Researcher: The target is a YecA family protein from Gammaproteobacteria, possibly just one domain of it.

Target sequence: MSEPSLVYERFERELASADIESSGAEVHGIICGLLCAGQSDAYAVLLRELLPDSPGDDLLARECTNSLRKLFDETEAAIDGPGLGFSPFMPEEEKSLKVRARAVSEWCQGFLYGIGIAGVDPEGQLSEETREALNDLIEITRMDVDALEESDEDEDVLVEVGEFLWVAAMLVHEEIVHGPK

Starting minibinder: RRRRSRSFVALMRRLARRMVRRALAAAGIAGLITEEEFERLVDRQVDRFERIFDRARDWFARRLRR

This is the structural model for those sequences.
Amino acid sequence: MSEPSLVYERFERELASADIESSGAEVHGIICGLLCAGQSDAYAVLLRELLPDSPGDDLLARECTNSLRKLFDETEAAIDGPGLGFSPFMPEEEKSLKVRARAVSEWCQGFLYGIGIAGVDPEGQLSEETREALNDLIEITRMDVDALEESDEDEDVLVEVGEFLWVAAMLVHEEIVHGPK
Amino acid sequence: RRRRSRSFVALMRRLARRMVRRALAAAGIAGLITEEEFERLVDRQVDRFERIFDRARDWFARRLRR
């Protein structure tokens, strides 16, 4: 008998052990939002938002921050890297539609929170088209996940939603960080 | 007829160019690709972005904007 996938589920347990109530998807969303907005010292900002004033050495807190650093570094490399092989950190596809849709909503909440912390005002800094992409993310946060019913078509589409979230984040990043001055 | 504004497609193309350049550099073949081949790769990437957005927006519309 093999162990369950430990990348996402293990990270969730580490967050819980460190008394962080955010989901893994929400944390990854925050990381992406900070990085895509060009936040100075983004990792320090992330820790301040998630682990304010951790006292001394705590093995559980250290385990969590080790995983946070790894996720942060992988995300930064993916944003600066060659392609679309990376996607939002999400529960496994074997999870129910509700679990995965909730994670999608939570990732969007984290992303929007992260760009907000970085001081991005979508109305003042982004083109109309990028604002439309952000409005799509906002609409996702308003989805009534508990009302969803299982549907094979929705399960297939949800796999592709991860690509959408990543492309939307990369469009924001392109405009804020690489846009004409 | 266009389904997206010209400026949004231009933004997608800007991102696509950056990603294709990075992928070619990572593969060590940037100097081996003609301008024509590069533009075809960029075109394919933009088409992929457009498909991704169309499918996702259709799904959200059914769930959020009924």
């Amino acid at each position: 008998m093999s162990e369950p996938s430990l990348v996402y589920e293990r990270f969730e347990r580490e967050l819980a052990s460190a008394d962080i109530e955010s989901s893994g998807a929400e944390v990854h969303g925050i990381i992406c939002g900070l990085l895509c907005a060009g936040q100075s010292d983004a990792y320090a900002v992330l820790l301040r938002e998630l682990l304010p004033d951790s006292p001394g050495d705590d093995l559980l807190a250290r385990e969590c921050t080790n995983s946070l650093r790894k996720l942060f570094d992988e995300t930064e490399a993916a944003i600066d890297g060659p392609g679309l092989g990376f996607s939002p950190f999400m529960p496994e596809e074997e999870k129910s539609l509700k679990v995965r849709a909730r994670a999608v909503s939570e990732w969007c909440q984290g992303f929007l929170y992260g760009i907000g912390i970085a001081g991005v005002d979508p109305e003042g800094q982004l083109s109309e088209e990028t604002r439309e992409a952000l409005n799509d993310l906002i609409e996702i946060t308003r989805m009534d996940v508990d009302a969803l019913e299982e549907s094979d078509e929705d399960e297939d589409v949800l796999v592709e939603v991860g690509e959408f979230l990543w492309v939307a984040a990369m469009l924001v990043h392109e405009e804020i960080v690489h846009g004409p001055k | 007829r266009r389904r997206r504004s010209r400026s949004f497609v231009a933004l997608m193309r800007r991102l696509a160019r950056r990603m294709v350049r990075r992928a070619l550099a990572a593969a060590g073949i940037a100097g081996l690709i003609t301008e024509e081949e590069f533009e075809r790769l960029v075109d394919r990437q933009v088409d992929r972005f457009e498909r991704i957005f169309d499918r996702a927006r259709d799904w959200f519309a059914r769930r959020l904007r009924r």

Where does the binder sit?

Modeller: Its two helices lie across target helices and loops bearing both hydrophobic and acidic side chains. The binder has 66 residues, so every higher number belongs to the target. All structures and outcomes here are model predictions, untested by experiment.

Researcher: In the first round, do A23Q, F53L and A56S weaken the binder's hold?

Modeller: Yes, the predicted hold is much weaker. F53, in the second helix, nestles against the target's F164, V167, A168 and L171, whereas leucine reaches only F164, probably underfilling this hydrophobic patch. S56 still meets F164, and Q23 adds a hydrogen bond to the P82 backbone. The starting design remains the parent sequence.

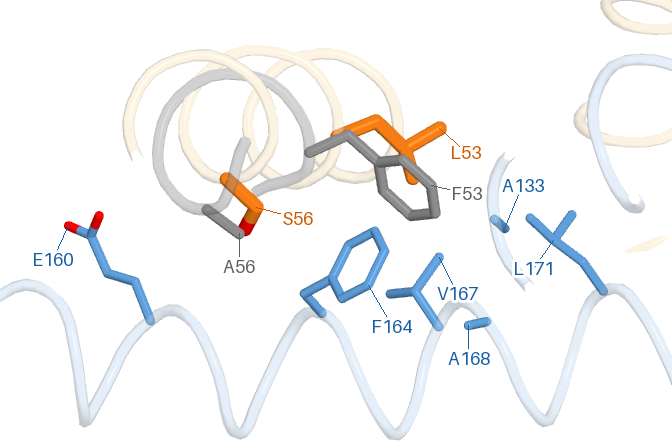
F53L and A56S near F164, V167 and L171, with old side chains gray, new ones orange and target residues blue. In every panel, a dashed line is a polar contact in that particular model; some don't hold up in repeat predictions, and the text doesn't count them.

Researcher: Your verdict on L15I, F49M, R55I and R57N: tighter, looser or the same?

Modeller: Far looser, by prediction. I15 keeps leucine's partners on the target, but M49 loses L84 and only grazes V167. The salt bridges from R55 to E160 and R57 to D136 vanish, which plausibly matters on such an acidic surface.

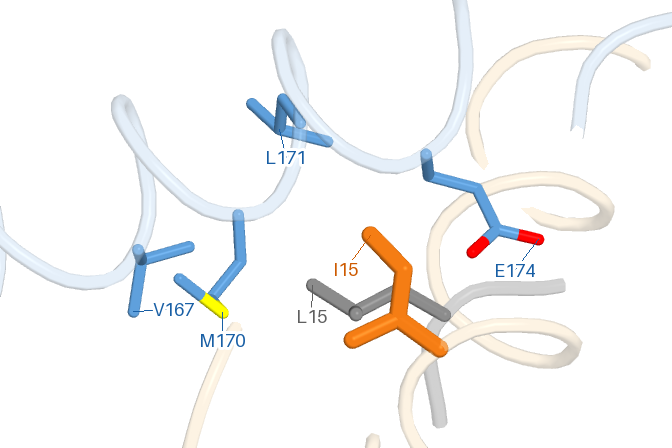
L15I beside the target's M170, L171 and E174.

Researcher: Is binding worse or better with M19F, F53H, L64V and R65Y?

Modeller: Much worse in the model, which finds no reliable placement for the binder. Polar histidine may suit the hydrophobic patch around F53 poorly, but there are no new contacts to test that against.

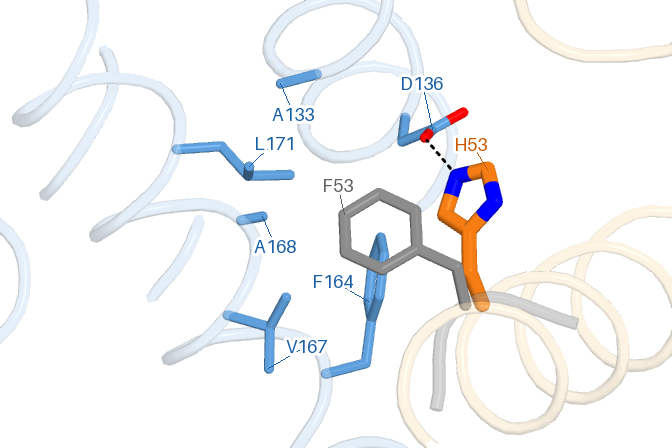
F53H with the target's F164, V167, A168 and L171.

Researcher: Do F8Y, L15S and L64G reduce the hold?

Modeller: Yes, sharply, in the prediction. Y8 retains phenylalanine's contacts. S15, in the first helix, loses the target's M170 and L171, while G64, in the tail, gives up E139 and M143. Lost hydrophobic contact is a likely cause.

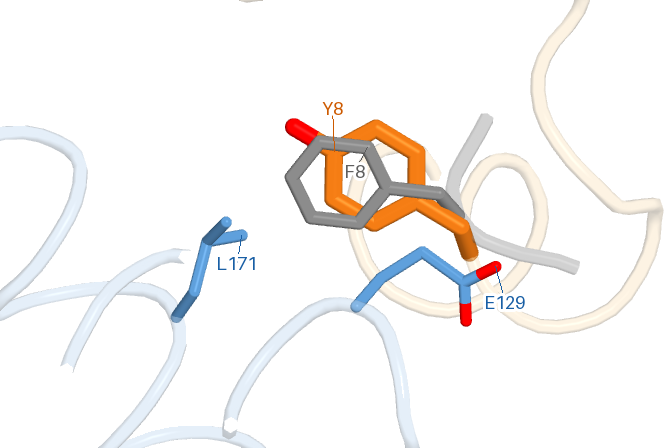
F8Y beside the target's E129 and L171.

Researcher: Tighter, looser or the same with S5N, R22L and A26F?

Modeller: Looser, as modelled. R22 donates hydrogen bonds to the target backbone at I79 and D80, which leucine's side chain cannot do, though it still touches G81 and P82. F26 meets P82 just as alanine does, and N5 adds only glancing contact.

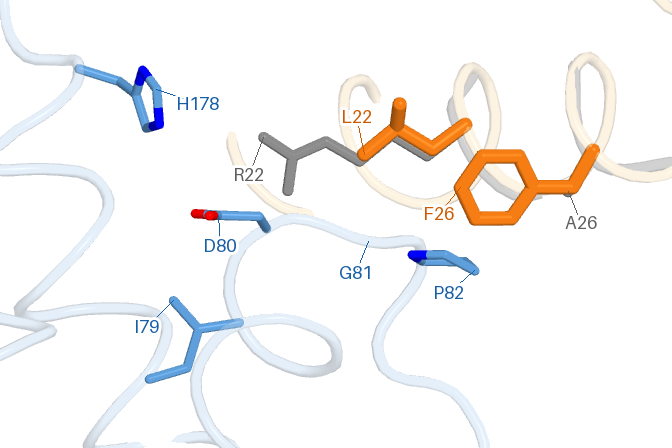
R22L and A26F near the target's I79, D80 and P82.

Researcher: Do F8Q, M12I, I52V and F53I make binding worse or better?

Modeller: Neither; predicted binding is about unchanged, and the parent sequence stays. Q8 and I12 largely let go of the target's L171. V52 keeps E163 and F164, while I53 holds F164 and V167 but loses A168 and L171. The contacts don't explain this tolerance, but phenylalanine is apparently not essential at 8 or 53.

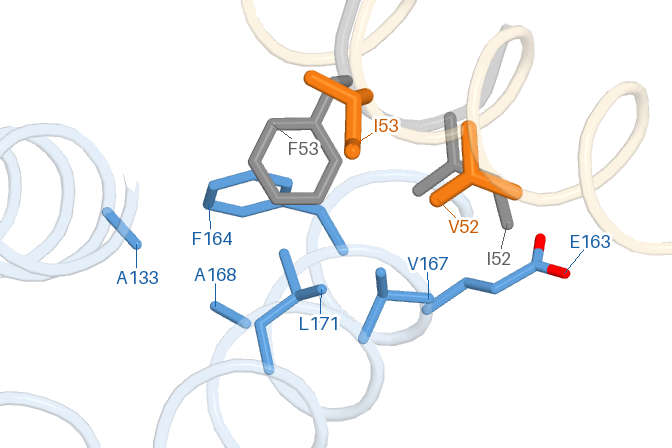
F53I and I52V against the target's E163, F164 and V167.

Researcher: Is the hold reduced by R18Y, M19Q, A23T and R55V?

Modeller: Yes, the computed hold falls steeply. Y18 and V55 still touch the target's H178 and E160, respectively, but the salt bridges to E174 and E160 are gone, suggesting that contact cannot replace charge here. Q19 and T23 both rest on L84.

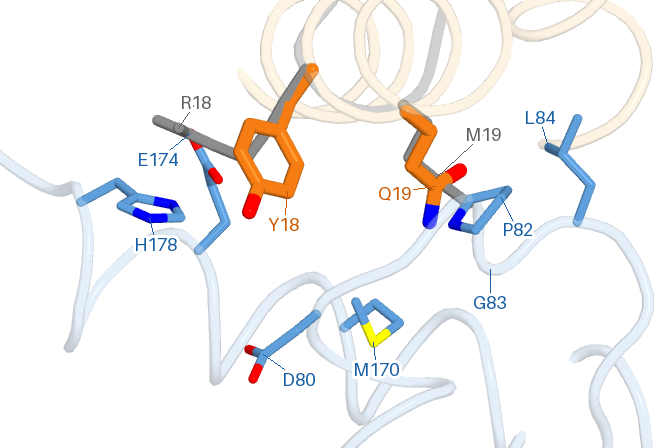
M19Q and R18Y near the target's L84, E174 and H178.

Researcher: What is the verdict on F53I, R55D, R57Y and F60R?

Modeller: Far looser binding is predicted, with no dependable bound arrangement. Judging from the parent sequence, D55 would face the like-charged E160, Y57 would forfeit the D136 salt bridge, and R60 would bring charge among the target's hydrophobic I140, V161 and F164.

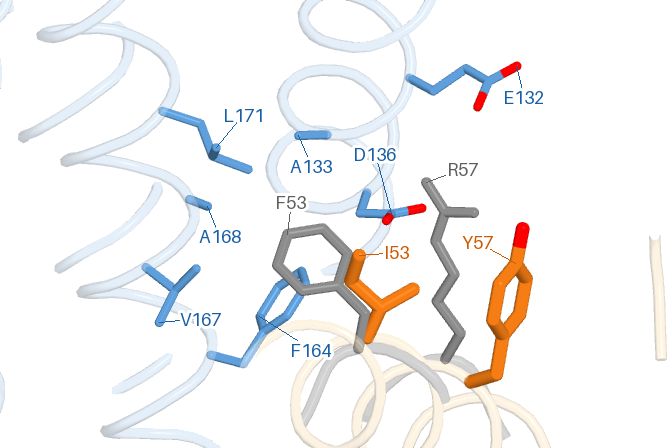
F53I and R57Y overlaid on the parent pose, near the target's D136 and F164.

Researcher: Worse or better with M12R, A23R, R57A and F60I?

Modeller: Worse, by prediction, and the binder shifts. R23 hydrogen-bonds to the target backbone around I79 and G81, but R12 trades L171 for E129, A57 loses D136, and I60 leaves V161 and F164. The new bonds seemingly cannot offset those losses.

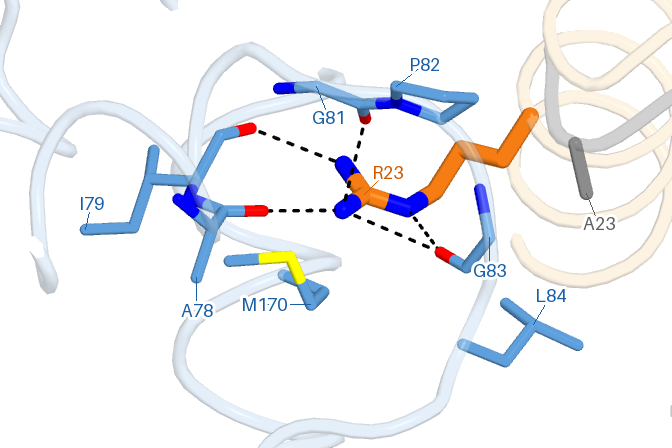
A23R near the target's I79, G81 and G83, with the old binder overlaid on the new pose.

Researcher: Do S7G, R22K, A25E and L64V loosen the hold?

Modeller: No, the predicted hold becomes firmer, making this the new parent sequence. K22 preserves the bond to the D80 backbone. G7 loses serine's bond to E129, and E25 makes no lasting contact. V64 moves onto R142, while the binder's R63 and R65 gain backbone hydrogen bonds with D144 and R142. That tail pairing may help, though no single mutation can be credited.

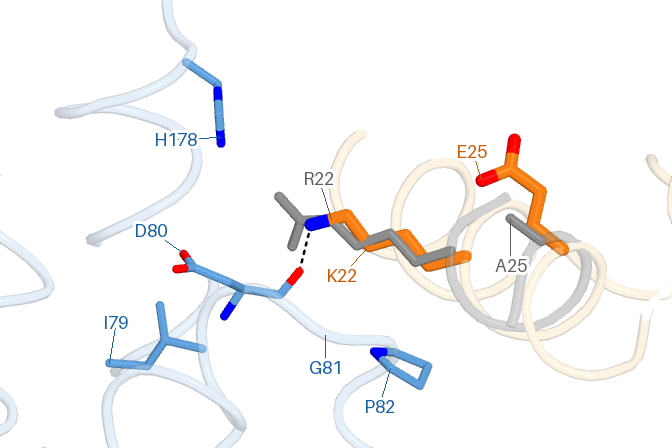
R22K and A25E near the target's D80, G81 and P82.

Researcher: Tighter, looser or the same for L11F, R48Y, F53I and R65A?

Modeller: Much looser, as computed. F11 keeps leucine's partners, and Y48 gains a hydrogen bond to the target's E163. However, I53 now reaches only F164, and A65 loses the D144 salt bridge. Since I53 is tolerated in an earlier combination, its companions may matter.

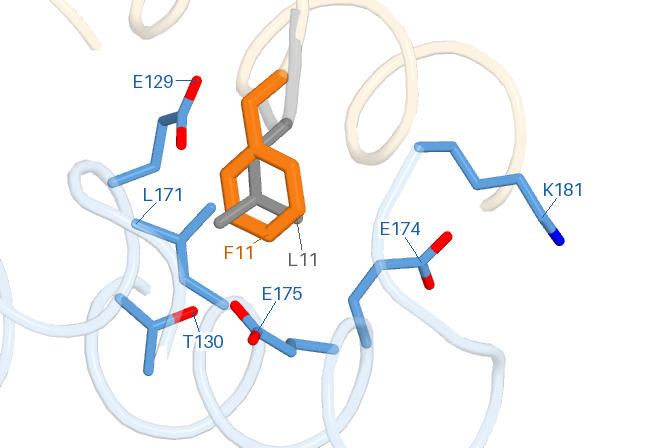
L11F against the target's L171, E174 and E175.

Researcher: Is binding worse or better with R18S, A23K, R55Q and V64D?

Modeller: Far worse, in the prediction. S18 and Q55 surrender the salt bridges to E174 and E160, while K23 merely brushes P82. D64 leaves R142 and puts negative charge near the target's E139, where repulsion is likely.

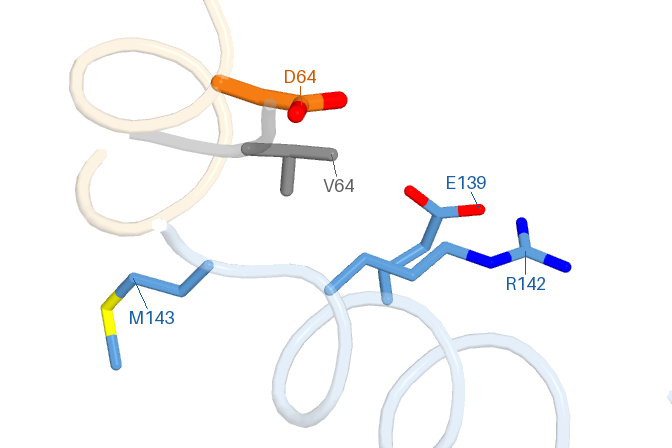
V64D near the target's E139, R142 and M143.

Researcher: Do F8Q, R57E and W59F reduce the hold?

Modeller: Yes, the modelled hold is reduced. E57 swaps salt bridges with the target's E132 and D136 for a like charge beside D136. F59 loses M143 and, lacking tryptophan's ring NH, the hydrogen bond to D154. Q8 only skims phenylalanine's partners, but is tolerated earlier, so I suspect the other mutations.

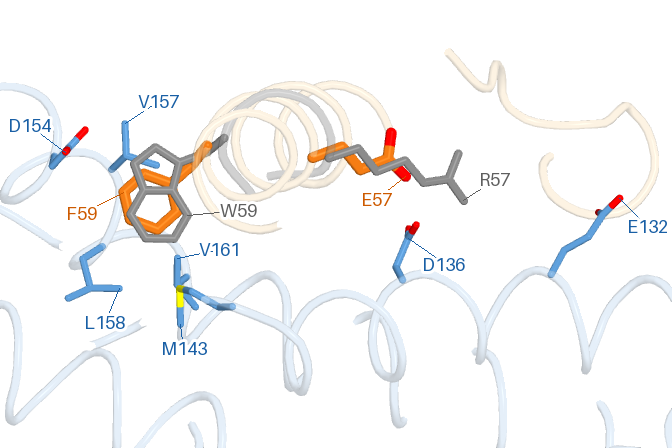
W59F and R57E near the target's D136, M143 and D154.

Researcher: Your verdict on F8K, M19Q and R65P?

Modeller: Tighter, by prediction, and this becomes the parent sequence. K8 gives up most of phenylalanine's contacts, and Q19 stays peripheral. The binder's backbone at A10 and L11 now hydrogen-bonds to the target's E129. P65 loses the D144 salt bridge but lies against M143 and D144, with a backbone bond to R142. Proline may steady the tail, though its effect is not isolated.

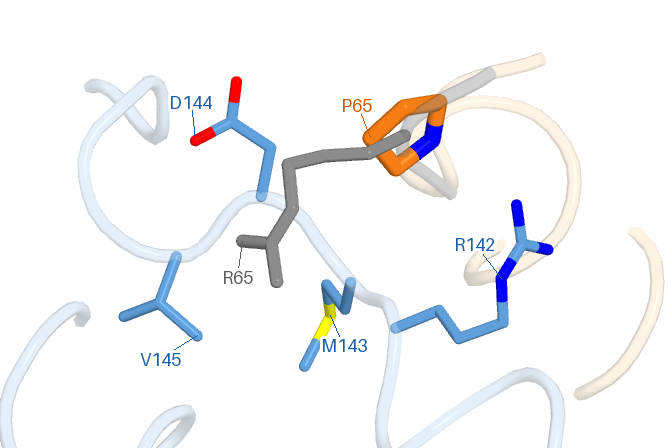
R65P beside the target's R142, M143 and D144.

Researcher: Worse or better with K22Y, A56L and V64S?

Modeller: Predicted binding is worse. Y22 touches the target's G81 and P82 but lacks lysine's bond to the D80 backbone, echoing L22. S64 loses E139 and R142. L56 still meets F164, yet its bulk may disturb the binder's F53 and W59, both of which shed contacts.

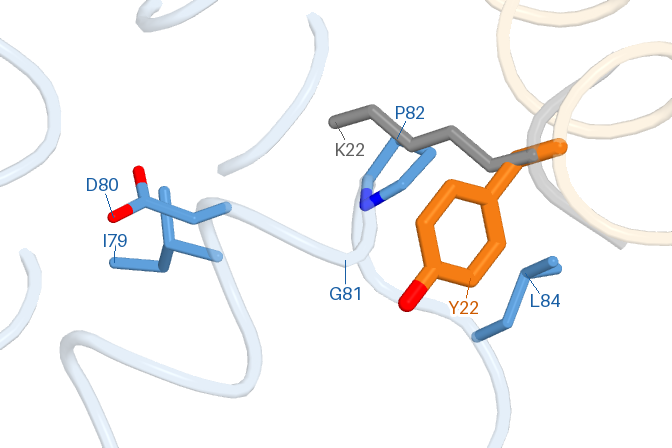
K22Y near the target's D80, G81 and P82.

Researcher: Is the hold weakened by V9L, R14E, L15M and F53W?

Modeller: No, the predicted hold is essentially unaffected, so the parent sequence stays. L9 remains marginal, and M15 keeps leucine's partners. W53 leaves V167 and A168 but retains F164 and L171, reaches E132 and A133, and hydrogen-bonds to D136. That may compensate for E14 losing the E174 salt bridge, or the bridge may be dispensable.

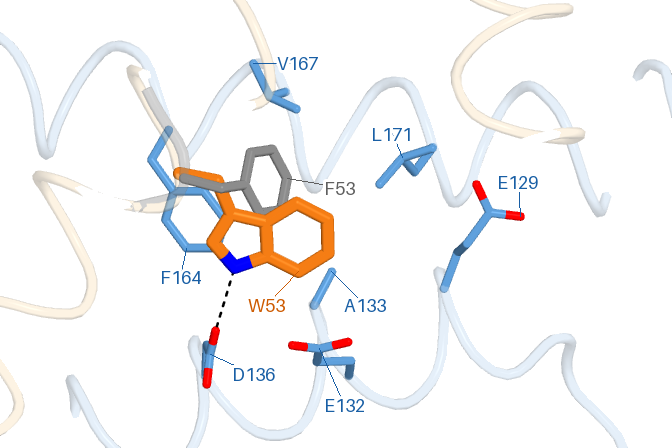
F53W among the target's E132, D136, F164 and L171.

Researcher: Tighter, looser or the same with R48P, F53M, R63L and V64A?

Modeller: Far looser, as modelled. P48 loses the E163 salt bridge and may distort the second helix. L63 keeps M143 and L148 but loses the D154 bridge. M53 releases A168 and L171, and A64 has no lasting contact. The damage is probably shared.

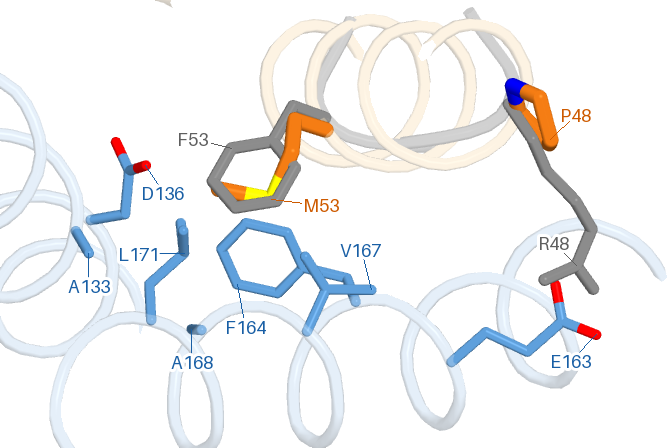
F53M and R48P near the target's E163, F164 and V167.

Researcher: Is binding worse or better with L15P, A23S, I52R and F53Y?

Modeller: Much worse, by prediction, and the binder shifts. P15 retains only L171 and probably disrupts the first helix, while S23 stays marginal. R52 gains salt bridges to E160 and E163 but leaves F164. Y53 bonds to D136 but loses V167, A168 and L171. Added polar contacts apparently cannot make up for this.

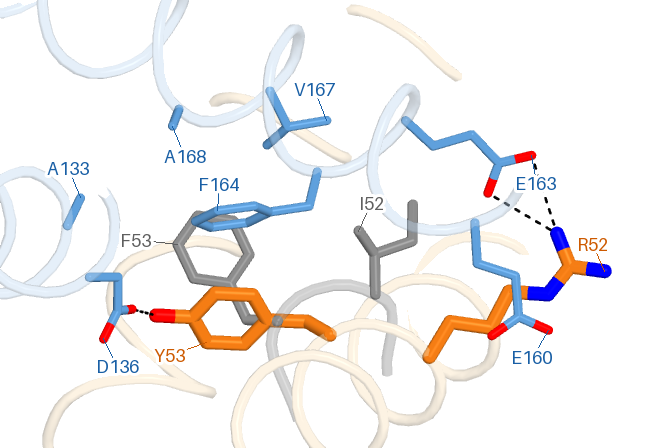
F53Y and I52R near the target's D136, E160, E163 and F164.

Researcher: Which design comes out best overall?

Modeller: The one carrying S7G, F8K, M19Q, R22K, A25E, L64V and R65P. It is predicted to bind better than the start, with a confidently modelled interface.

Final sequence: RRRRSRGKVALMRRLARRQVRKALEAAGIAGLITEEEFERLVDRQVDRFERIFDRARDWFARRVPR

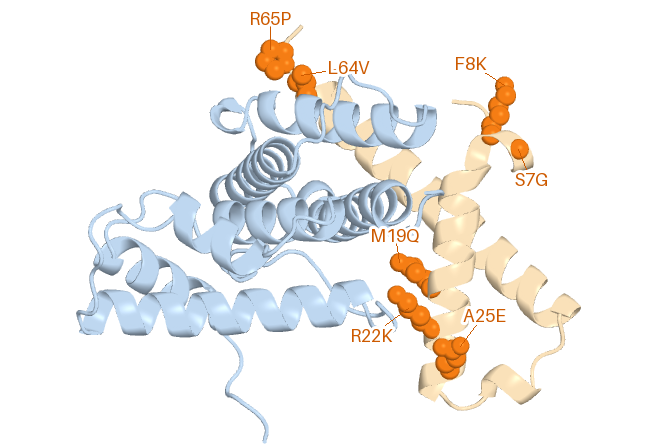
The final complex, with the target pale blue, the binder pale orange and side chains that differ from the start as orange spheres.

Researcher: So what does this target want from a binder?

Modeller: Mutations always come in groups, so individual preferences are inferences. The predictions favor a hydrophobic core: binder L11 and L15 against target L171, I52 and F53 around F164 and V167, and W59 and F60 toward M143 and I140. Methionine at 15 and tryptophan or isoleucine at 53 can be tolerated, and position 8 need not be aromatic.

Around that core, they favor arginines at 18, 55, 57 and 63, facing the target's E174, E160, D136 and D154. Position 22 suits lysine or arginine, donating a hydrogen bond to the D80 backbone, and a V64–P65 tail fits along R142 to D144. They disfavor acidic side chains at 55, 57 and 64, very small ones at 64, replacing A23, prolines within the helices, and trading hydrophobic coverage for extra polar bonds.